The binder covered a helical surface of a metal-binding protein from Pseudomonadota, where charged and polar side chains lay alongside a hydrophobic patch of valine, leucine and tryptophan. Every structure and binding outcome described here was computed, and none was measured.

Target sequence: MVYEWDSKLEKGIATMDAVHREFVERVDRALRAPDEELASALQELVAHTHEHFERENRWMEECGFPPIMIHRGEHQRVLEAMEETLRRARGGELAPARQLVEQLPAWFEQHAATMDNALAMHMRHTGHPETTEASNALE

Starting nanobody, numbered sequentially along the chain: QVQLVESGGGLVQPGGSLRLSCAASRSLLDYYSPGWYRQAPGKERESVASHFATNMTIYADSVKGRFTISRDNAKNTVYLQMNSLKPEDTAVYYCTTRDSSTGERSWGQGTQVTVSS

Folding the sequences together gives this model.
């Protein structure tokens, strides 16, 4: 493994932590992929990232997250870069995809520590259903 | 629509450095994606450096390790630091930015960089 889940990434919202763990796993696969597998690994990462960001965008709307435009904009830019580098990788140009994937761990750790943490805090403050005791039944 | 104006081009000897600046007519919000392209005589315009997200950058292979894109949001300015310049870097350099929310791309008028003995 080149990129592993770190408990410092946990936000304490089970569904958010689950998609974040899967993101880390998809990034690790892409980091380790040989040239002939990079496009396939990146395609799976893109598909997961679409679902991941759509869930967070929905949560932001549901809890009235004030900086939603900034957070959604960052999501859009990352997805656009992933999709463009995937298109180029399918055409035989792998270097852009390698550059992008190598930067994702640092980007994600900062994004999770700032924007996702702020979202998680706002979801708790507003009592969003994903943060209810039923959702996080810990005894 | 943002207007972009490049500056800092000129004539420089091989091995030299230049710093290009791109002044934006208004604040570049976090959803804007700034970048630099270049076009040499008789060639297609090509991407040189792009900011895609916070601290994420992609460079053309021919410039990686020599060129650095950066931005100063307080000054509404994007930079391209060009080190170890080679004759093949001779081109008109264009600043560009894309509004990720609308898909609209804006271009500057370009600045000439000439690397020659």
């Amino acid at each position: 493994m080149v990129y592993e889940w770190d408990s410092k990434l946990e936000k304490g919202i089970a569904t958010m932590d689950a998609v974040h763990r899967e993101f880390v796993e998809r990034v690790d696969r892409a980091l380790r992929a040989p040239d002939e597998e990079l496009a396939s690994a990146l395609q799976e990462l893109v598909a997961h990232t679409h679902e991941h960001f759509e869930r967070e965008n929905r949560w932001m709307e549901e809890c009235g997250f004030p900086p939603i435009m900034i957070h959604r904009g960052e999501h859009q830019r990352v997805l656009e870069a992933m999709e463009e580098t995937l298109r180029r990788a399918r055409g035989g140009e792998l270097a852009p995809a390698r550059q992008l994937v190598e930067q994702l761990p640092a980007w994600f750790e900062q994004h999770a520590a700032t924007m996702d943490n702020a979202l998680a805090m706002h979801m708790r403050h507003t009592g969003h259903p994903e943060t209810t005791e039923a959702s996080n039944a810990l005894e | 629509q943002v207007q972009l104006v490049e500056s800092g081009g000129g004539l420089v000897q091989p091995g030299g450095s230049l710093r290009l600046s791109c002044a934006a007519s208004r604040s570049l919000l976090d959803y804007y994606s700034p970048g630099w392209y270049r076009q040499a005589p008789g060639k297609e315009r090509e991407s040189v450096a792009s900011h895609f997200a916070t601290n994420m950058t992609i460079y053309a292979d021919s410039v990686k390790g020599r060129f650095t894109i950066s931005r100063d949001n307080a000054k509404n300015t994007v930079y391209l630091q060009m080190n170890s310049l080679k004759p093949e870097d001779t081109a008109v350099y264009y600043c560009t930015t894309r509004d990720s929310s609308t898909g609209e791309r804006s271009w500057g008028q370009g600045t000439q960089v000439t690397v020659s003995s």

The nanobody's CDR2 made most of the starting contacts. Its F52 rested on target A81, M56 on L100, L104 and W107, and I58 on P96, Q99 and L100. Binder T54 hydrogen-bonded to E74, while D30, T57 and Y59 made backbone hydrogen bonds to R77, Q103 and Q99, respectively. Framework K64 touched Q99, and R98 in CDR3 formed a salt bridge with E80. Each round changed the best binder so far, called the parent sequence.

## Round 1: A53D and T57S

With A53D and T57S, the binder was predicted to bind less tightly. A53 had only grazed the target. D53 hydrogen-bonded to target W107 but sat near E74, probably repelling it, and binder T54 lost its bonds to E74. S57 kept the backbone bond to target Q103.

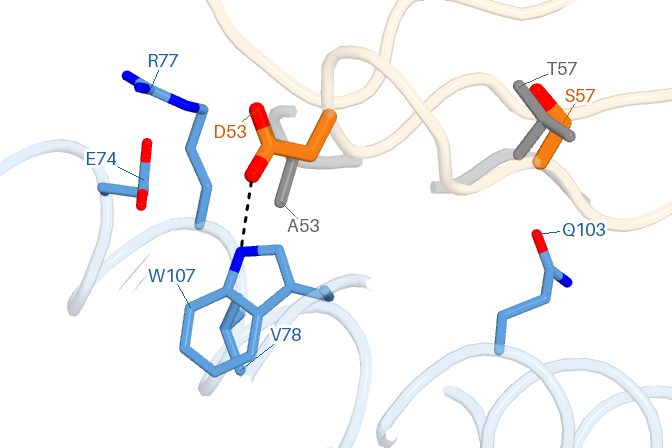
A53D and T57S near target E74, Q103 and W107, with old side chains gray, new ones orange and target residues blue. Each close-up shows one of several predicted models, with close polar atoms joined by dashes; some don't hold up in repeat predictions, and the text doesn't count them.

## Round 2: Y32D and M56H

Following Y32D and M56H, the target was expected to be bound worse than by the parent sequence. H56 hydrogen-bonded to target Q103 but left L100 and L104, suggesting that a polar ring suited those leucines poorly. D32, like the tyrosine, only brushed target R77. The binder shifted, and its T54 lost hold of E74.

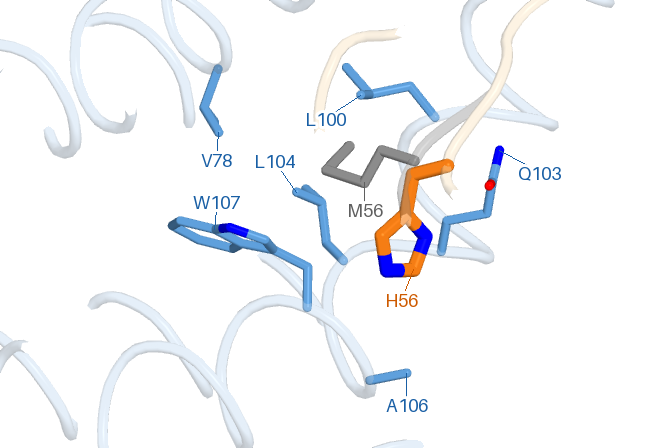
M56H among target L100, Q103, L104 and W107.

## Round 3: Y31G and S33E

For the Y31G and S33E variant, the predicted affinity declined. Both original residues had made only glancing contacts. E33 lay against target R77 but brought its negative charge close to E80, a likely penalty.

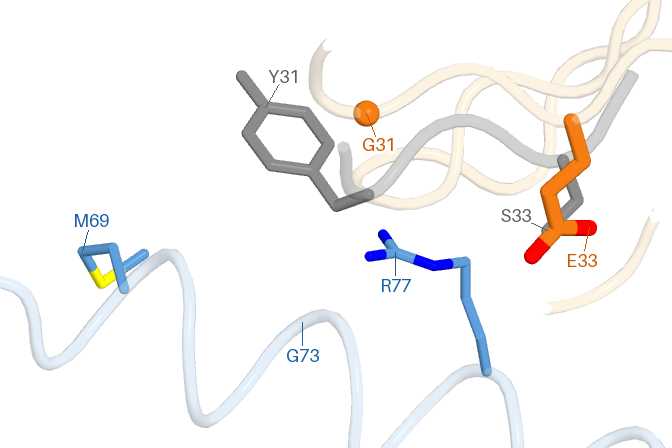
S33E and Y31G beside target M69, G73 and R77.

## Round 4: A53T and I58R

Had A53T and I58R been adopted, the target would have been held far more weakly, according to the prediction. T53 met target E74, but R58 gave up the isoleucine's packing against P96, Q99 and L100, a largely nonpolar site presumably unsuited to a charge. The binder moved, and its R98 lost the salt bridge to E80.

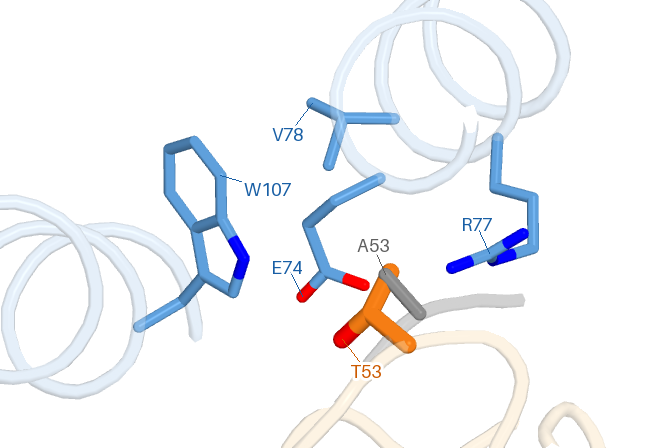
A53T beside target E74, R77, V78 and W107.

## Round 5: Y32T and F52Y

The computed verdict on Y32T and F52Y was improved binding, and both entered the parent sequence. Where Y32 had skimmed target R77, the smaller T32 settled against it and hydrogen-bonded to E80. Y52 extended the ring's contact from target A81 to E80 as well, and binder S100 gained a backbone bond to Q76. Either change could have supplied the benefit.

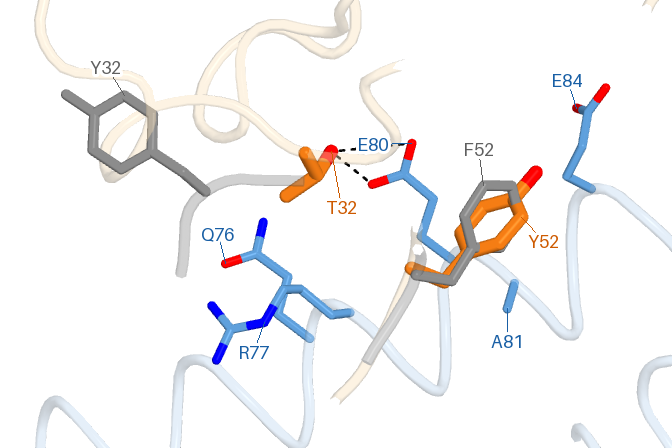
F52Y and Y32T with target R77, E80 and A81.

## Round 6: A53Y and I58F

With A53Y and I58F, the modelled binder appeared to bind less tightly. Y53 kept target R77 but lost V78, and F58 traded L100 for A95. The binder shifted, perhaps to accommodate the larger rings, and its T32 and S33 lost hydrogen bonds to E80.

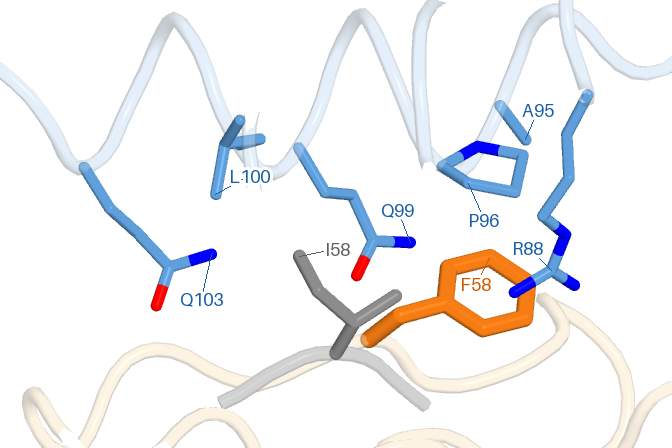
I58F near target A95, P96, Q99 and L100.

## Round 7: A53T and M56I

Following A53T and M56I, the target was predicted to be bound better, and both changes were carried forward. I56 added target V78 to the methionine's contacts with L100 and W107, suggesting a good fit for a branched hydrophobic side chain. Position 53 exchanged target R77 and V78 for E74. Binder N55 gained contact with W107 and a hydrogen bond to Q110, although T54 released E74. The presence of A53T here made I58R the likelier culprit in round 4.

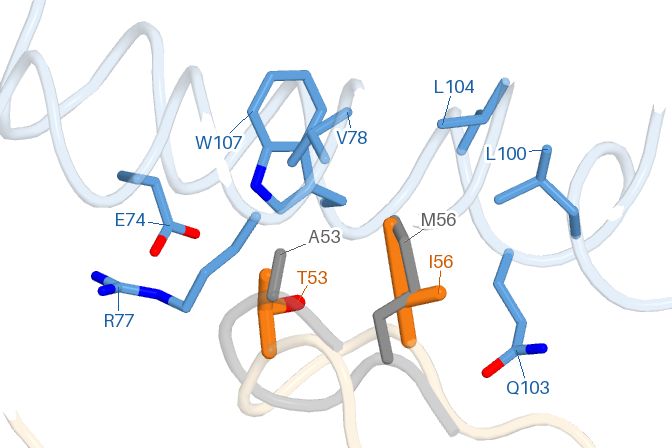
M56I and A53T among target E74, V78, L100 and W107.

## Round 8: I56F and Y59R

For the I56F and Y59R variant, the computed affinity fell steeply. The binder could not be placed reliably on the target, so no contacts were available to explain the loss.

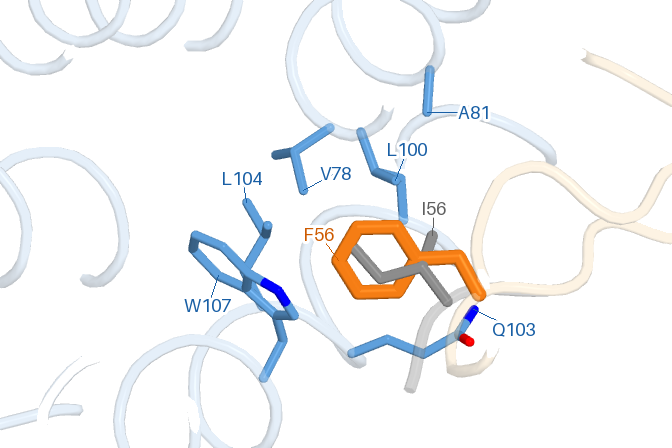
I56F with target V78, L100 and W107.

## Round 9: I58F and Y59D

Adopting I58F and Y59D was predicted to leave the target held far more weakly. F58 reached target A95 but abandoned T85 and L100, as though the flat ring could not fit where isoleucine had. D59 preserved the backbone bond to Q99, while binder K64 lost Q99 and both S33 and Y52 lost E80.

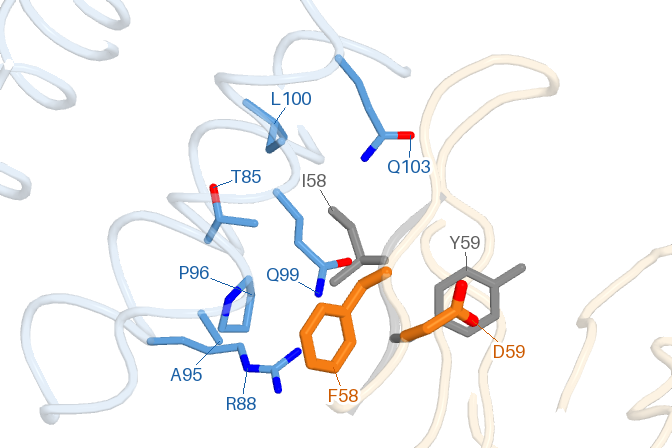
I58F and Y59D near target T85, A95, Q99 and L100.

## Round 10: S33D and I56V

The predicted verdict on S33D and I56V was much worse binding. D33 replaced a hydrogen bond to target E80 with a nearby like charge. V56, one carbon smaller than isoleucine, kept target W107 but lost V78 and L100. Repulsion and reduced packing may both have contributed.

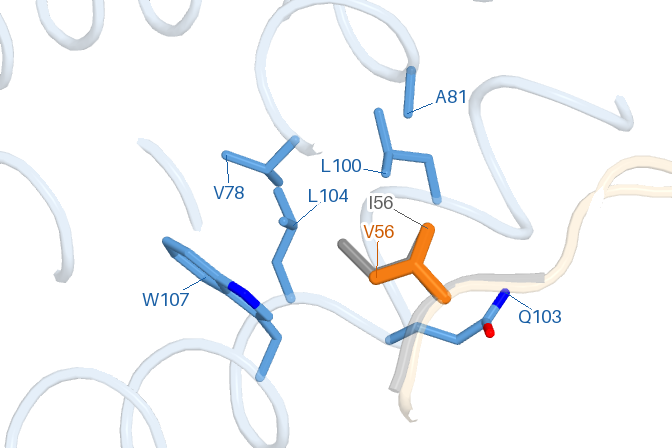
I56V beside target V78, L100 and W107.

## Round 11: T32R and Y52W

With T32R and Y52W, the binder was expected to bind far less tightly. Local contacts did not explain this: R32 replaced a hydrogen bond to target E80 with a salt bridge, and W52 added E84. Binder I58, however, lost T85 and L100, so the extra bulk may have disturbed the fit elsewhere.

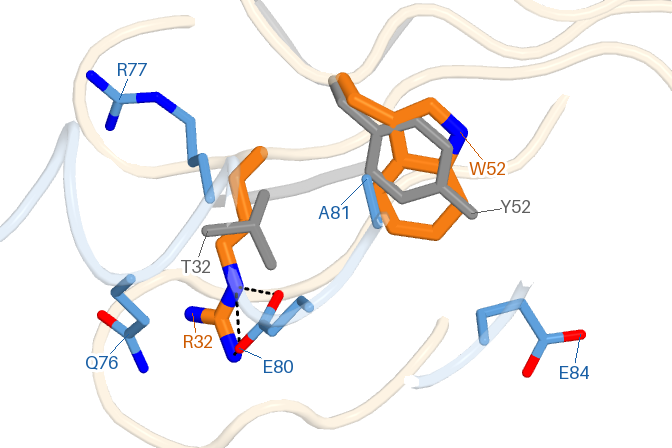
Y52W and T32R with target R77, E80, A81 and E84.

## Round 12: Y52E and N55Q

Following Y52E and N55Q, modelled binding was worse than for the parent sequence. Q55 retained target W107 and the hydrogen bond to Q110. E52 kept A81 but lost the ring's contact with E80, and binder S33 lost its bond there too, pointing to a weakened hold around that glutamate.

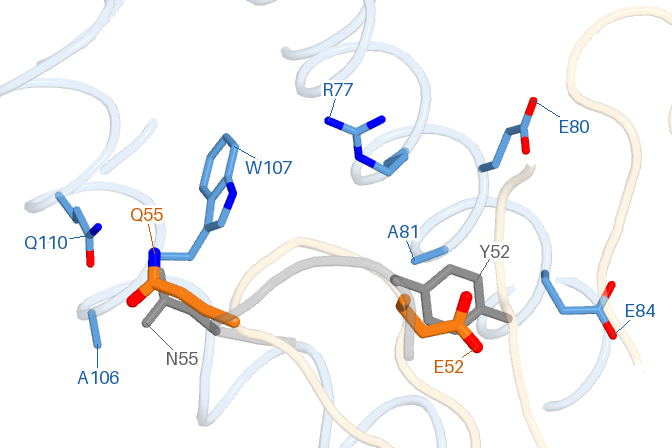
N55Q and Y52E near target E80, A81, W107 and Q110.

## Round 13: I58F and R98K

For the I58F and R98K variant, the expected affinity declined. F58 touched target R88 but again lost T85 and L100. K98 kept the positive charge without keeping the salt bridge to target E80, possibly because lysine has a shorter reach.

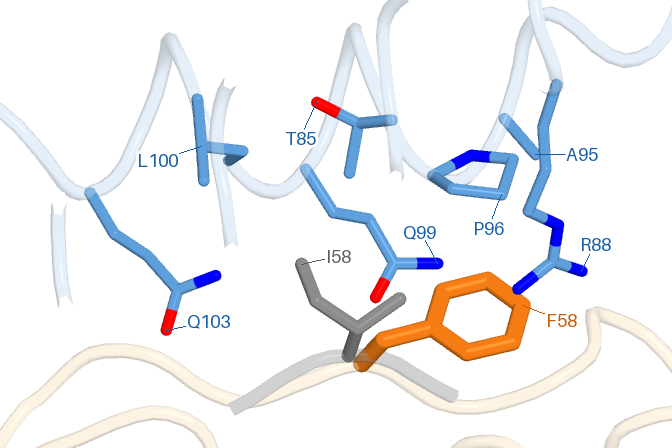
I58F among target T85, R88, P96 and L100.

## Round 14: S33D and I58M

Had S33D and I58M been adopted, the predicted hold on the target would have been far weaker. D33 lost the serine's bond to target E80 and found no stable partner, consistent with two acids avoiding each other. M58 retained target P96, Q99 and L100 but lost T85.

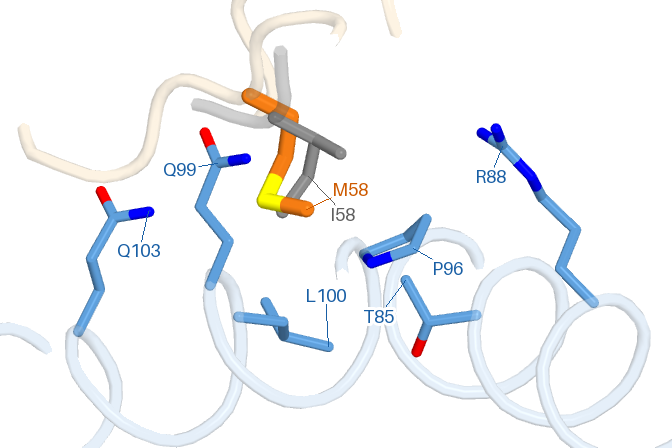
I58M beside target T85, P96, Q99 and L100.

## Round 15: N55Q and Y59N

The computed verdict on N55Q and Y59N was roughly steady binding, and the parent sequence stood. Q55 stayed against target W107 and Q110, moving its hydrogen bond to the A106 backbone. N59 kept the backbone bond to target Q99, which evidently needed no aromatic ring.

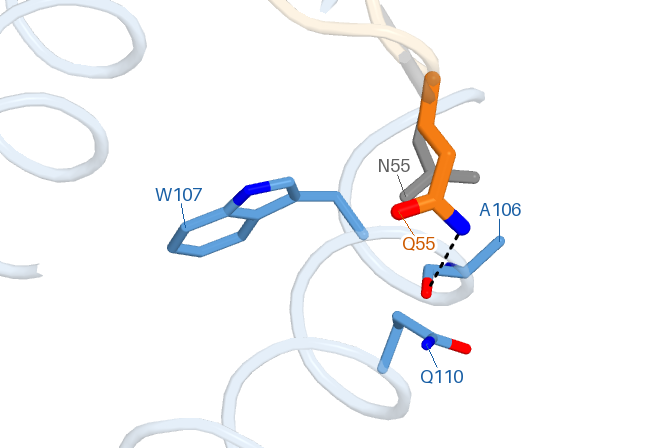
N55Q with target A106, W107 and Q110.

## Round 16: Y52Q and T57N

With Y52Q and T57N, the binder was predicted to bind less tightly. N57 maintained the backbone bond to target Q103, but Q52 lost E80, as did binder S33, and I58 lost T85 and L100. The resemblance to round 12 suggested that removing the ring was costly even without adding a charge.

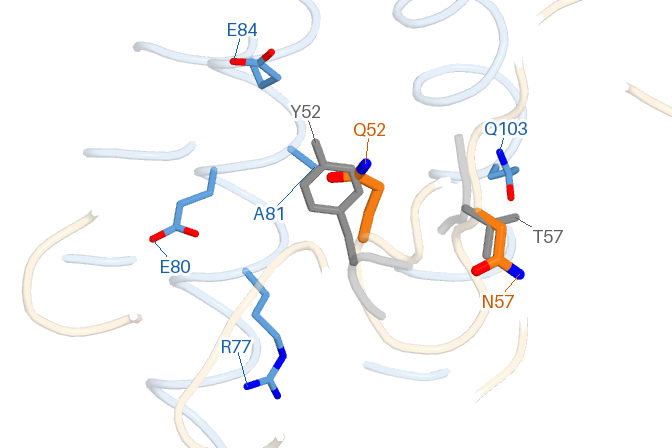
Y52Q and T57N near target E80, A81 and Q103.

## Round 17: N55Y and S100A

Following N55Y and S100A, the target was expected to be bound better, and both changes were kept. Y55 gave up the hydrogen bond to target Q110 but lay across A106, W107 and Q110. A100 preserved the backbone bond to target Q76. Broader aromatic packing was a plausible cause, although neither change was tested alone.

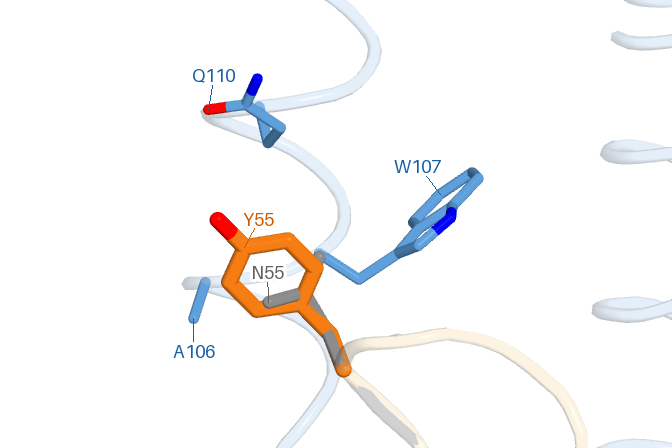
N55Y beside target A106, W107 and Q110.

## What the target favored

The best design carried Y32T, F52Y, A53T, N55Y, M56I and S100A. It was predicted to bind far better than the starting nanobody, with a confidently modelled interface.

Final sequence: QVQLVESGGGLVQPGGSLRLSCAASRSLLDYTSPGWYRQAPGKERESVASHYTTYITIYADSVKGRFTISRDNAKNTVYLQMNSLKPEDTAVYYCTTRDASTGERSWGQGTQVTVSS

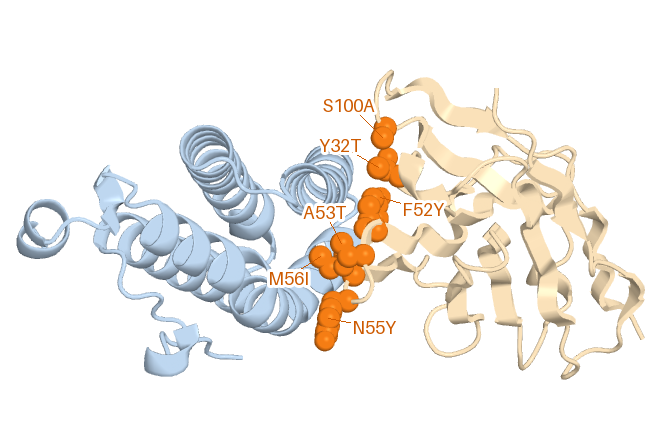
The final complex, with the target pale blue, the binder pale orange and side chains that differ from the start as orange spheres.

Because changes came in pairs, preferences at single positions remained inferences. Around target E80, the predictions favored small hydrogen-bonding side chains at binder positions 32 and 33, with tyrosine at 52. Around target W107 and L100, they favored a compact T53, an aromatic Y55 and isoleucines at 56 and 58, the latter also reaching T85 and P96. Binder positions 57, 59 and 100 supplied backbone hydrogen bonds that generally survived a change of side chain.

The predictions argued against acids at binder positions 33 and 53, near target E80 and E74, and against exchanging Y52 for glutamate or glutamine or enlarging 32 and 52 together. They also disfavored every design that replaced either isoleucine, whether with a ring, a charge or another aliphatic side chain.